# Fitting a minibinder to a DNA repair methyltransferase

Arginine poses two chemical problems at once: its charged tip needs water or a polar partner, while its carbon stem can lie against a greasy surface. The site considered here, on a bacterial methylated-DNA--protein-cysteine methyltransferase, mixes several arginines with hydrophobic side chains and glycine-containing loops. A binder has to accommodate all of them on one small face.

Target sequence: MWTVTDSPVGPLRLVEHHGALTHVEFSPHGPATDGRPRGSEDATAPVLVEAASQLAAYFAGDLKDFDLPLDPGGTPFQQRVWEALRGIGWGETATYGAVAVRLGMTPAASRAVGLANGRNPIPIVVPCHRVIGANGTLTGYAGGLERKQLLLDLETAALF

Starting minibinder: QNFKNYTKEQQIIIEEIDKGMDKIFDRVDEEHGVKDYGDYVNYISKEDEEIVTSLLYIEEQLR

Here is the predicted structure of the unmutated complex.
């Protein structure tokens, strides 16, 4: 099932399967390219109602940690990367090398981590926007550099 | 560099896998001037990503 909810980064398509969130998609919402189902529109699906509520609270600055059942799929390596991303707290960032080290790998795996980070099907909720280059560059975000910067600025606005 | 949990044989295999992936990423870097590792999704070929995916699968089996 899927629904579309408005946000400061544009309309988000939220997708669920068997009561777990599988995707958060930035607009434009094109055809599925990952071979996974999007199903039918249903704005009343319980996990979609909850996901939309938590996203609204996140953008309002009222929620720092998402509590949703997730099913991102992916390879075993991708799943470990995406789970490690959930350990990067609100208002924090990590380099690709630091994520590799958290996975028990060497910093040589940083480029593989970058690739997996870019393949994240549940951005915002799984915080791939919190992973940055060693020199602080903000490239490679699914949804564009402007969206990544907006998310990071939202999370750092309270650091006056 | 979590070598405390790996045998010497496992460390050798991990190093060979990393070298194989490095050859692929080095070529992508040379062809496209990649500045941020998040950009690999925009540049990596399907064939190269399948190879990297396979190498990572083998490495995950050693964990």
């Amino acid at each position: 099932m899927w629904t579309v909810t408005d946000s400061p980064v544009g309309p988000l398509r939220l997708v669920e399967h068997h009561g777990a969130l599988t995707h958060v998609e930035f607009s434009p919402h094109g055809p599925a390219t990952d071979g996974r189902p999007r199903g039918s529109e249903d704005a009343t699906a319980p996990v979609l109602v909850e996901a939309a509520s938590q996203l609204a609270a996140y953008f309002a600055g009222d929620l720092k940690d998402f509590d949703l059942p997730l099913d991102p799929g992916g390879t075993p390596f991708q799943q470990r990367v995406w789970e490690a991303l959930r350990g990067i707290g609100w208002g924090e960032t990590a380099t690709y090398g630091a994520v590799a080290v958290r996975l028990g790998m060497t910093p040589a795996a940083s480029r593989a981590v970058g690739l997996a980070n870019g393949r994240n099907p549940i951005p915002i909720v799984v915080p791939c926007h919190r992973v940055i280059g060693a020199n602080g560059t903000l490239t490679g975000y699914a949804g564009g550099l402007e969206r990544k910067q907006l998310l990071l600025d939202l999370e750092t606005a309270a650091l006056f | 560099q979590n070598f405390k949990n790996y045998t010497k044989e496992q460390q050798i295999i991990i190093e060979e896998i990393d070298k194989g992936m490095d050859k692929i990423f080095d070529r992508v870097d040379e062809e496209h001037g990649v500045k941020d590792y998040g950009d690999y999704v925009n540049y990596i070929s399907k064939e190269d990503e399948e190879i990297v995916t396979s190498l990572l699968y083998i490495e995950e089996q050693l964990r």

Every structure and outcome below was computed from a model, so each is a plausible prediction that no experiment has checked. In each trial, a script made a few swaps in the parent, the best design up to that point. Residues numbered up to 63 belong to the three-helix binder, and all higher numbers belong to the target.

## Helix 2 and its neighbours around R111 and L115

Trial 1 combined G38Y and Y40F in helix 2 with L56E in helix 3, and scored far below the parent. Y38 reached the target's G140 loop but gave up glycine's backbone hydrogen bond to Y96. F40 lost L115, E56 lost A112, and the binder's D29 and D36 lost polar contacts. A bulky ring at 38 or a charge beside the target's F77 may have unsettled the fit.

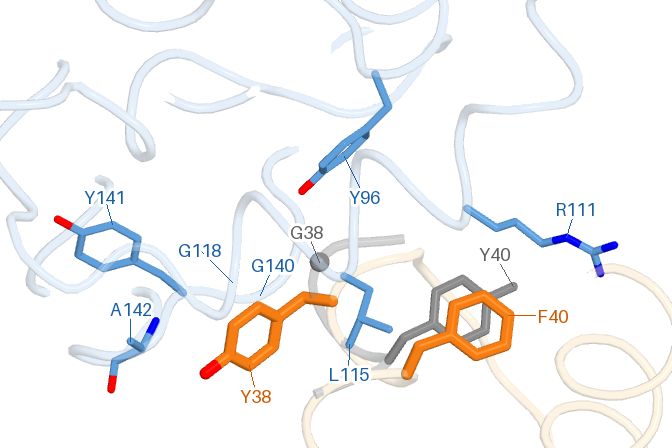
G38Y and Y40F near Y96, R111, L115 and G140, with old side chains gray, new ones orange and target residues blue. Here and below, any dashes link polar atoms that lie close in one sampled model; only those that persist from model to model count as bonds in the text.

With D36E and E49F in trial 2, predicted binding was weaker. In the loop before helix 2, the longer E36 hydrogen-bonded to the target's T137 instead of Y96 and T139. On helix 3, F49 touched L115 and R119, but a neutral ring could not replace glutamate's salt bridge to that arginine.

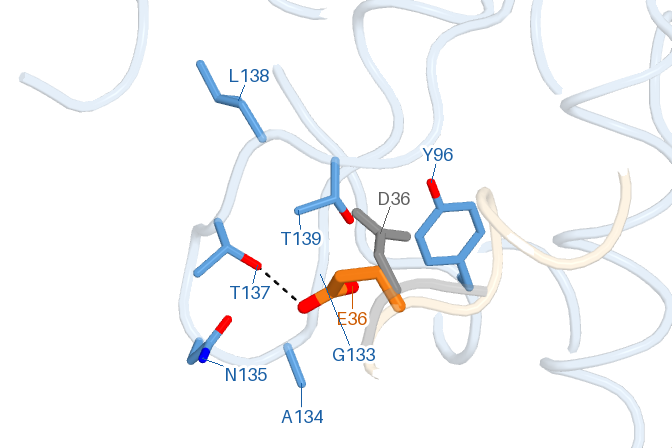
D36E beside target residues Y96, T137 and T139.

Trial 3 put D22E and F25K into helix 1, a pair expected to hurt badly. D22 had formed a salt bridge with the target's R111, while F25 lay against R111 and A112. The variant could not be placed reliably, though a lysine so close to arginine plausibly traded packing for repulsion.

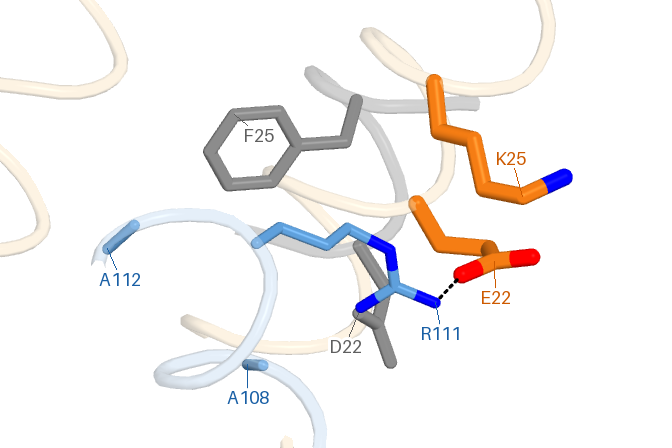
F25K and D22E with target residues A108, R111 and A112.

Y40S and L56F, in trial 4, scored far below the parent. Y40 had rested on the target's R111 and L115, and L56 on F77 and A112. The new binding geometry was uncertain, but serine may have been too small for the first patch, or phenylalanine too bulky for the second.

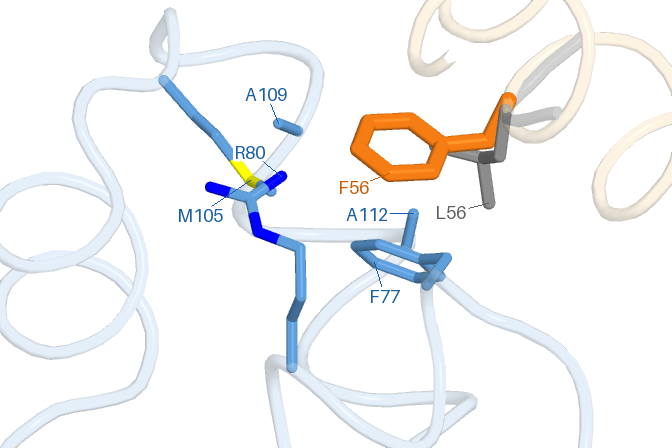
L56F among target residues F77, M105 and A112.

## The edges at M105 and T139

Trial 5 paired Q1W at the N-terminus with D39L in helix 2, and predicted binding was much weaker. Where glutamine had only grazed the target's G104, W1 made a backbone hydrogen bond to it and leaned on M105. L39 touched G140 but lost aspartate's hydrogen bonds to T139 and the G140 backbone, which may have outweighed that gain.

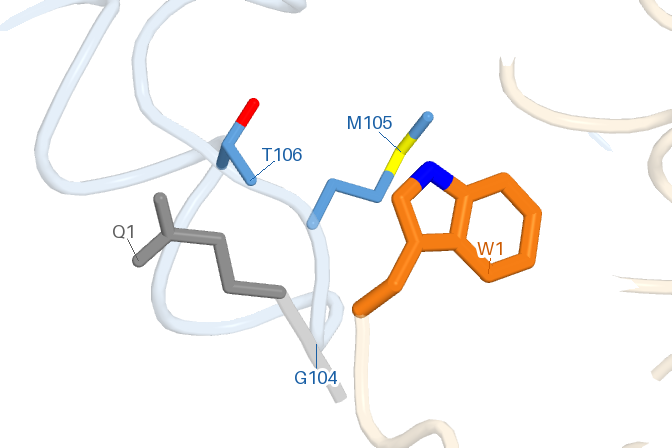
Q1W near target residues G104, M105 and T106, with the old binder laid onto the new pose.

Trial 6 brought K35I, V41P and E59F, and scored above the parent. The loop residue I35 found the target's T139, where lysine had held no steady contact. P41 added L115 to valine's contacts with G118 and R119, and F59 in helix 3 settled against M105, which glutamate had only brushed. Extra nonpolar contact is a likely explanation, though no single swap can take the credit. All three were carried forward.

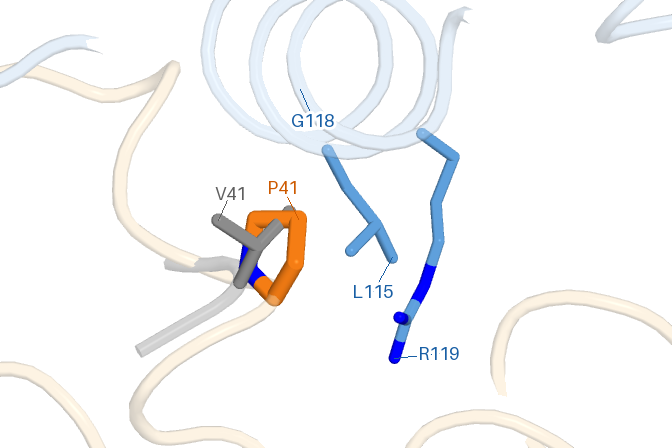
V41P beside target residues L115, G118 and R119.

## From Y96 to R119

In trial 7, Y37D and the reversion P41V gave what was expected to be a weaker binder than the new parent. Both positions kept their target neighbours, and D37 even added a hydrogen bond to S110. The cost may have come in the adjoining binder loop, where I35 left T139 and D36 lost its links to Y96 and K148.

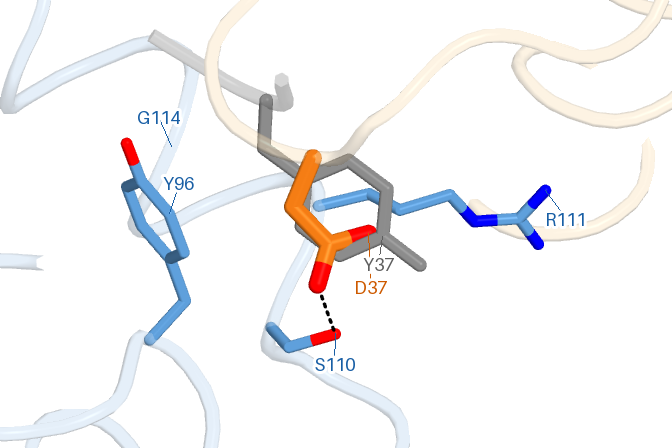
Y37D with target residues Y96, S110 and R111.

Predicted binding was much weaker with P41Y and E49I in trial 8. Neither new side chain held on to the target's L115, and I49 also gave up the salt bridge to R119. As in trial 2, a hydrophobic residue seemed a poor substitute for an acid facing arginine.

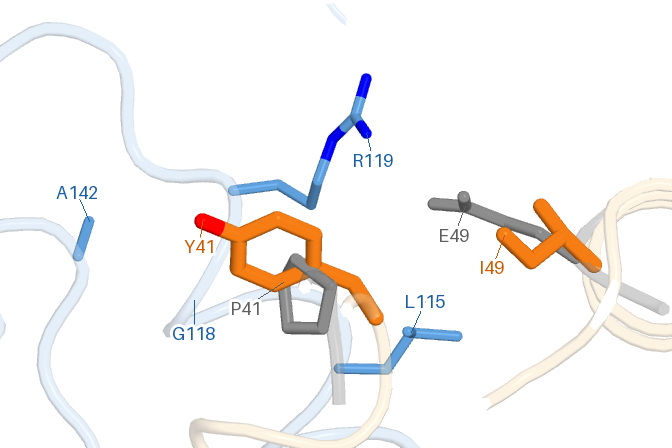
P41Y and E49I near target residues L115, G118 and R119.

Trial 9 introduced D22N and G38D, and predicted binding was stronger. N22 exchanged a salt bridge with the target's R111 for hydrogen bonds to R111 and the A108 backbone. Glycine had offered only its backbone to Y96, whereas D38 hydrogen-bonded to Y96 and N117, nestled against G118, G140 and Y141, and bonded backbone to backbone with T139. This network probably outweighed the contacts lost by the binder's I35 and D36. Both swaps joined the parent, their separate contributions unknown.

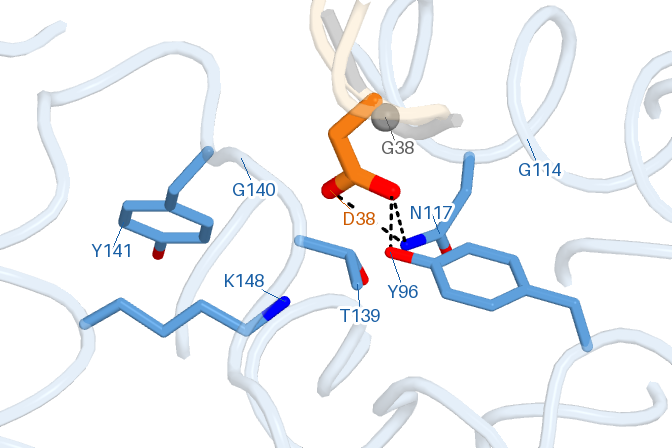
G38D among target residues Y96, N117, T139, G140 and Y141.

## The surface spanning F77, A112 and L115

I44M, T53F and L56V, in trial 10, were expected to hurt considerably. The loop residue M44 still touched the target's L115, and V56 kept F77 and M105. F53 in helix 3 reached F77, Q78 and L115, where threonine had merely skimmed T75. These local contacts do not explain the drop, although in helix 1, M21 lost A112 and N22 lost its bond to A108.

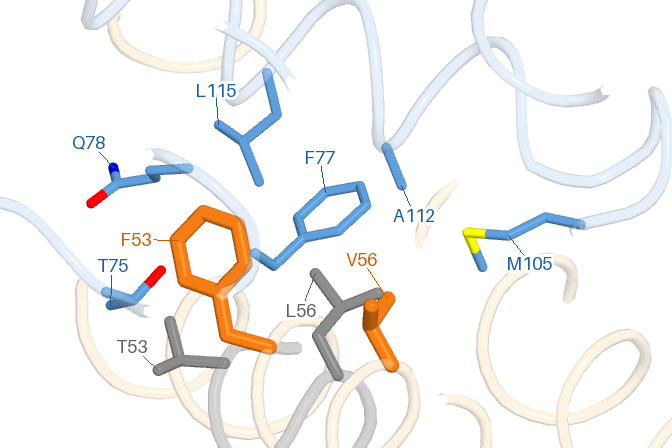
L56V and T53F with target residues F77, Q78, M105 and L115.

Trial 11, with Y6E and Y40K, scored far below the parent. Y6 in the N-terminal loop had touched the target's G104, and Y40 had covered R111 and L115. Neither replacement found a lasting partner, and lysine was probably ill suited to a patch made of leucine and another positive charge.

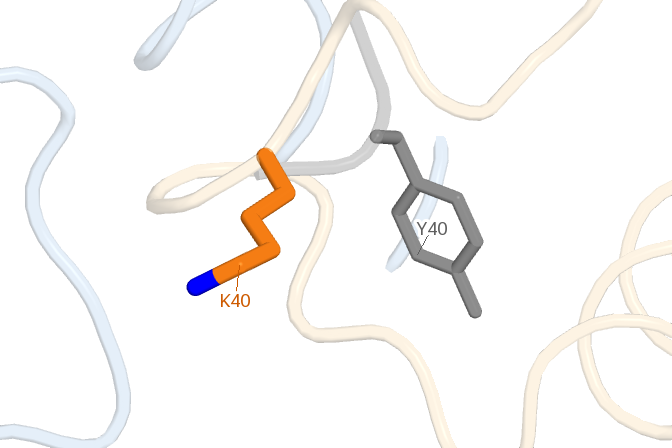
Y40K, with the old binder laid onto the new pose and no target residue close enough to draw.

Trial 12 combined F3Q, F25L and L56R into what was expected to be a much weaker binder. Q3 lost the target's T106, and L25 kept R111 but no longer spanned A112 and L115. R56 stayed on F77 while trading M105 for A109. Together, the swaps likely thinned the hydrophobic contact.

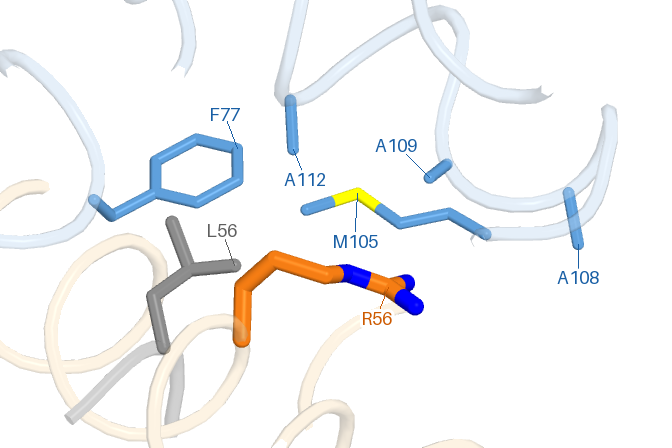
L56R near target residues F77, M105 and A109.

## The flanks at R80 and Y96

D36E and E60D left predicted binding about unchanged in trial 13. E36 kept the target's T139 and G140. Near the end of helix 3, the shorter D60 preserved the salt bridge to R80 and added a hydrogen bond to the F77 backbone, so either acid appeared to serve. The parent was retained.

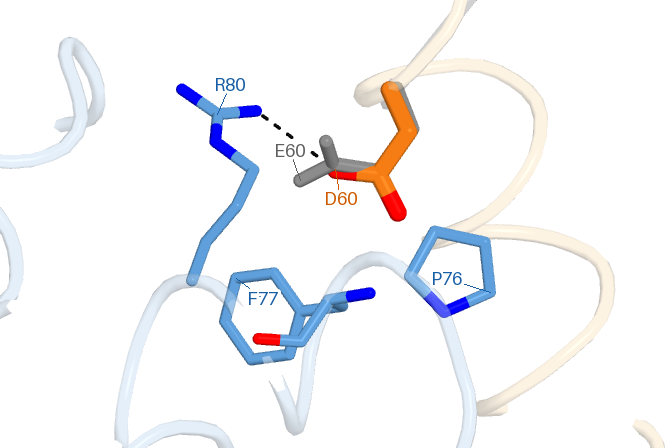
E60D beside target residues P76, F77 and R80.

Trial 14, with D18I and Y37P, scored about level with the parent. In helix 1, I18 added the target's M105 and A109 to aspartate's contact with A108. P37 kept Y96 and gained G114 but left S110, R111 and T139, while the binder's D36 regained hydrogen bonds to Y96 and T139. Gains and losses may have cancelled, and neither swap was kept.

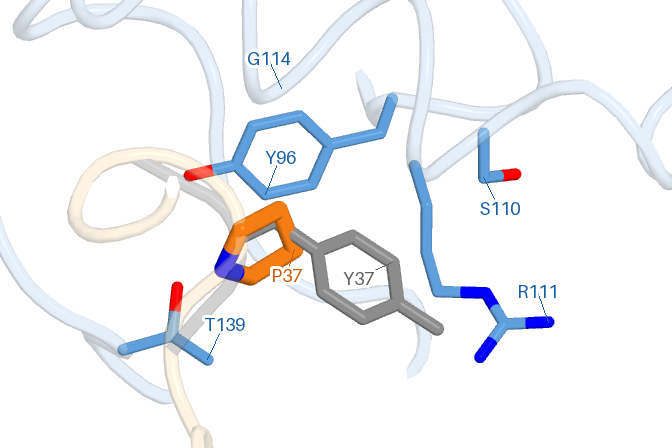
Y37P with target residues Y96, S110, R111 and G114.

In trial 15, F25Y, Y37Q and P41Y were expected to hurt. Both new tyrosines lost the target's L115, as did the binder's E49. Q37 kept its side-chain neighbours but lost the backbone bond to T139. Reduced cover of L115, also seen in trial 8, is one plausible cause.

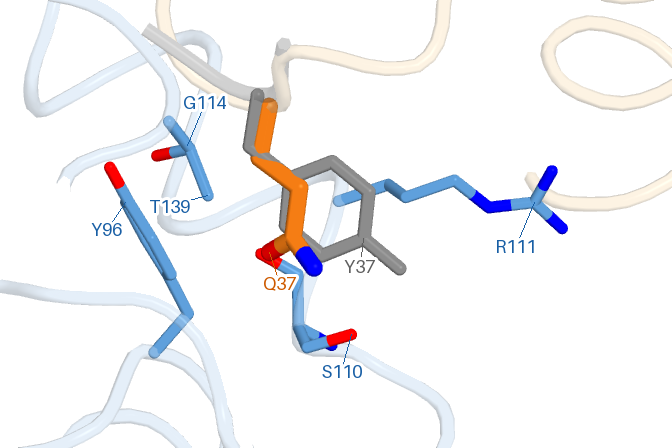
Y37Q near target residues Y96, S110, R111 and T139.

## The binder's two ends

Trial 16 made the swaps F25M, D39G and R63Y, and scored far below the parent. F25 had spanned the target's R111, A112 and L115, D39 had only grazed G140 and Y141, and R63 had sat by the like-charged R80. No dependable complex emerged, so any benefit from removing that repulsion could not be judged. Losing the ring at 25 or loosening helix 2 with glycine might have been responsible.

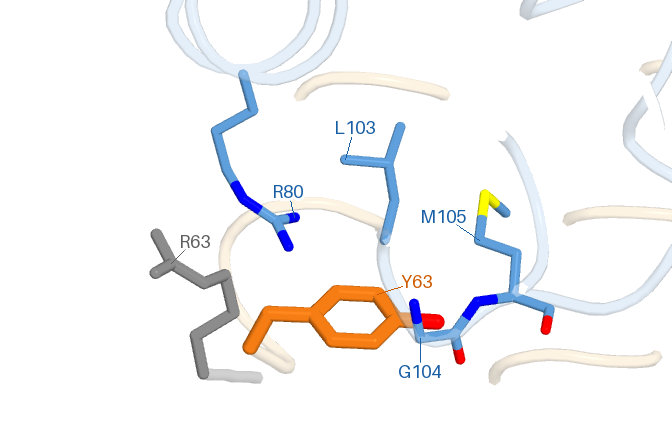
R63Y near target residues R80, L103 and M105, with the variant laid onto the parent's pose.

Q1Y, F3Y and Y40M weakened predicted binding in trial 17. Y1 turned a glancing contact with the target's G104 into a backbone hydrogen bond, and Y3 touched M105 as well as T106. M40 held L115 but lost R111, suggesting that the N-terminal gains could not make up for tyrosine's reach.

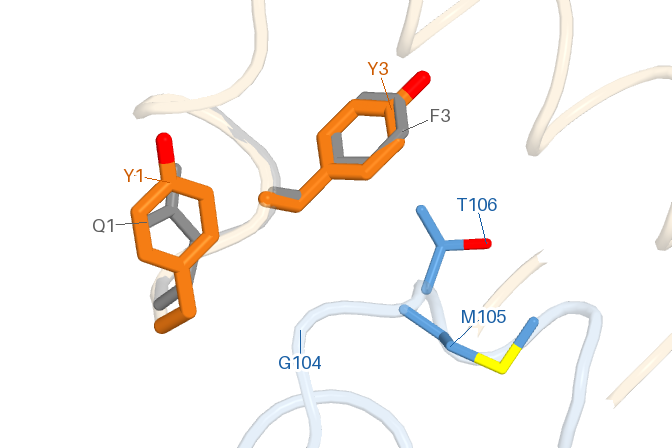
F3Y and Q1Y beside target residues G104, M105 and T106.

Trial 18 carried Q1N, L56V and E60M, and was expected to be a weaker binder. Position 1 remained marginal, and V56 kept leucine's target partners. M60 still lay against P76, F77 and R80 but could not form the salt bridge. That loss may have mattered, though the binder's M21 also left A112, as it had in the other L56V trial.

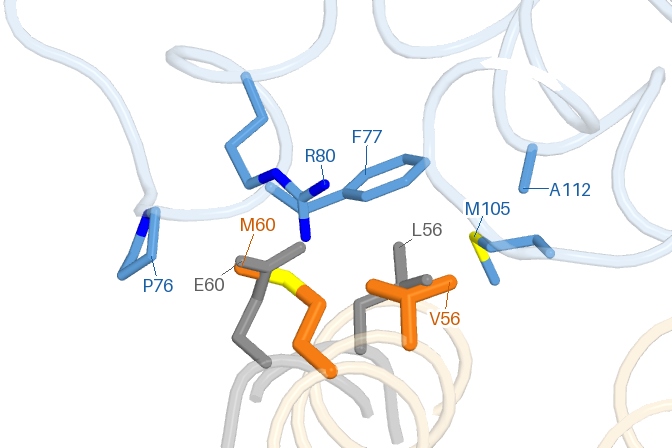
E60M and L56V with target residues P76, F77, R80 and M105.

With F3Y, D18I and R63Q, trial 19 scored about the same as the parent. I18 again spread across the target's M105, A108 and A109, and Q63 touched R80 without a like charge. Perhaps offsetting this, Y3 left T106, N22 lost its bond to R111, and L56 lost M105. The swaps were not carried forward.

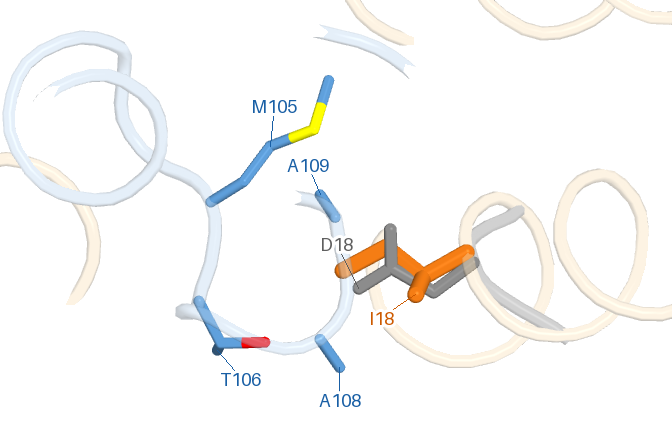
D18I near target residues M105, A108 and A109.

## What this target wants from a binder

The best design came from trial 9 and scored above the start, with a confidently predicted interface. It carried D22N, K35I, G38D, V41P and E59F.

Final sequence: QNFKNYTKEQQIIIEEIDKGMNKIFDRVDEEHGVIDYDDYPNYISKEDEEIVTSLLYIFEQLR

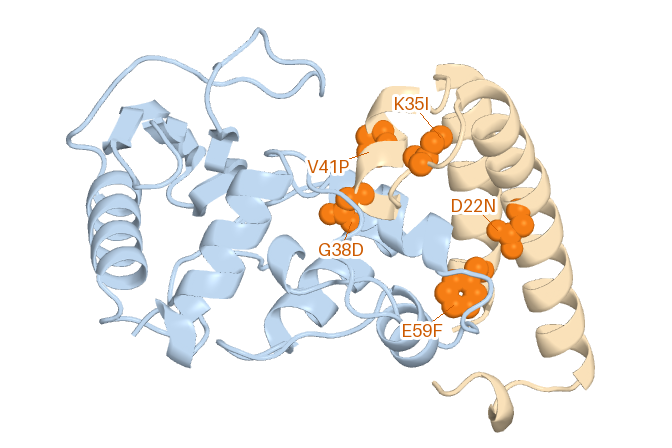
The final complex, with the target pale blue, the binder pale orange and side chains that differ from the start as orange spheres.

The predictions favored a hydrophobic centre, with the binder's F25 and Y40 lying across the target's R111 and L115, and L56 against F77. Every trial that changed one of these binder residues scored lower, although other swaps always came along. P41 on L115 and F59 on M105 extended that surface.

Around it, the predictions favored polar partners for the target's arginines: D26, D29 and the neutral N22 for R111, E49 for R119, and either acid at 60 for R80. At 38, they favored a short aspartate able to hydrogen-bond to Y96 and N117. Positions 18, 36 and 63 appeared more forgiving.

The modelled results argued against charges at 25, 40 or 56, tyrosine at 38 or 41, and hydrophobic replacements for the acids at 39, 49 or 60. Extra contacts at the binder's N-terminus did not rescue designs that gave up interactions along helix 2.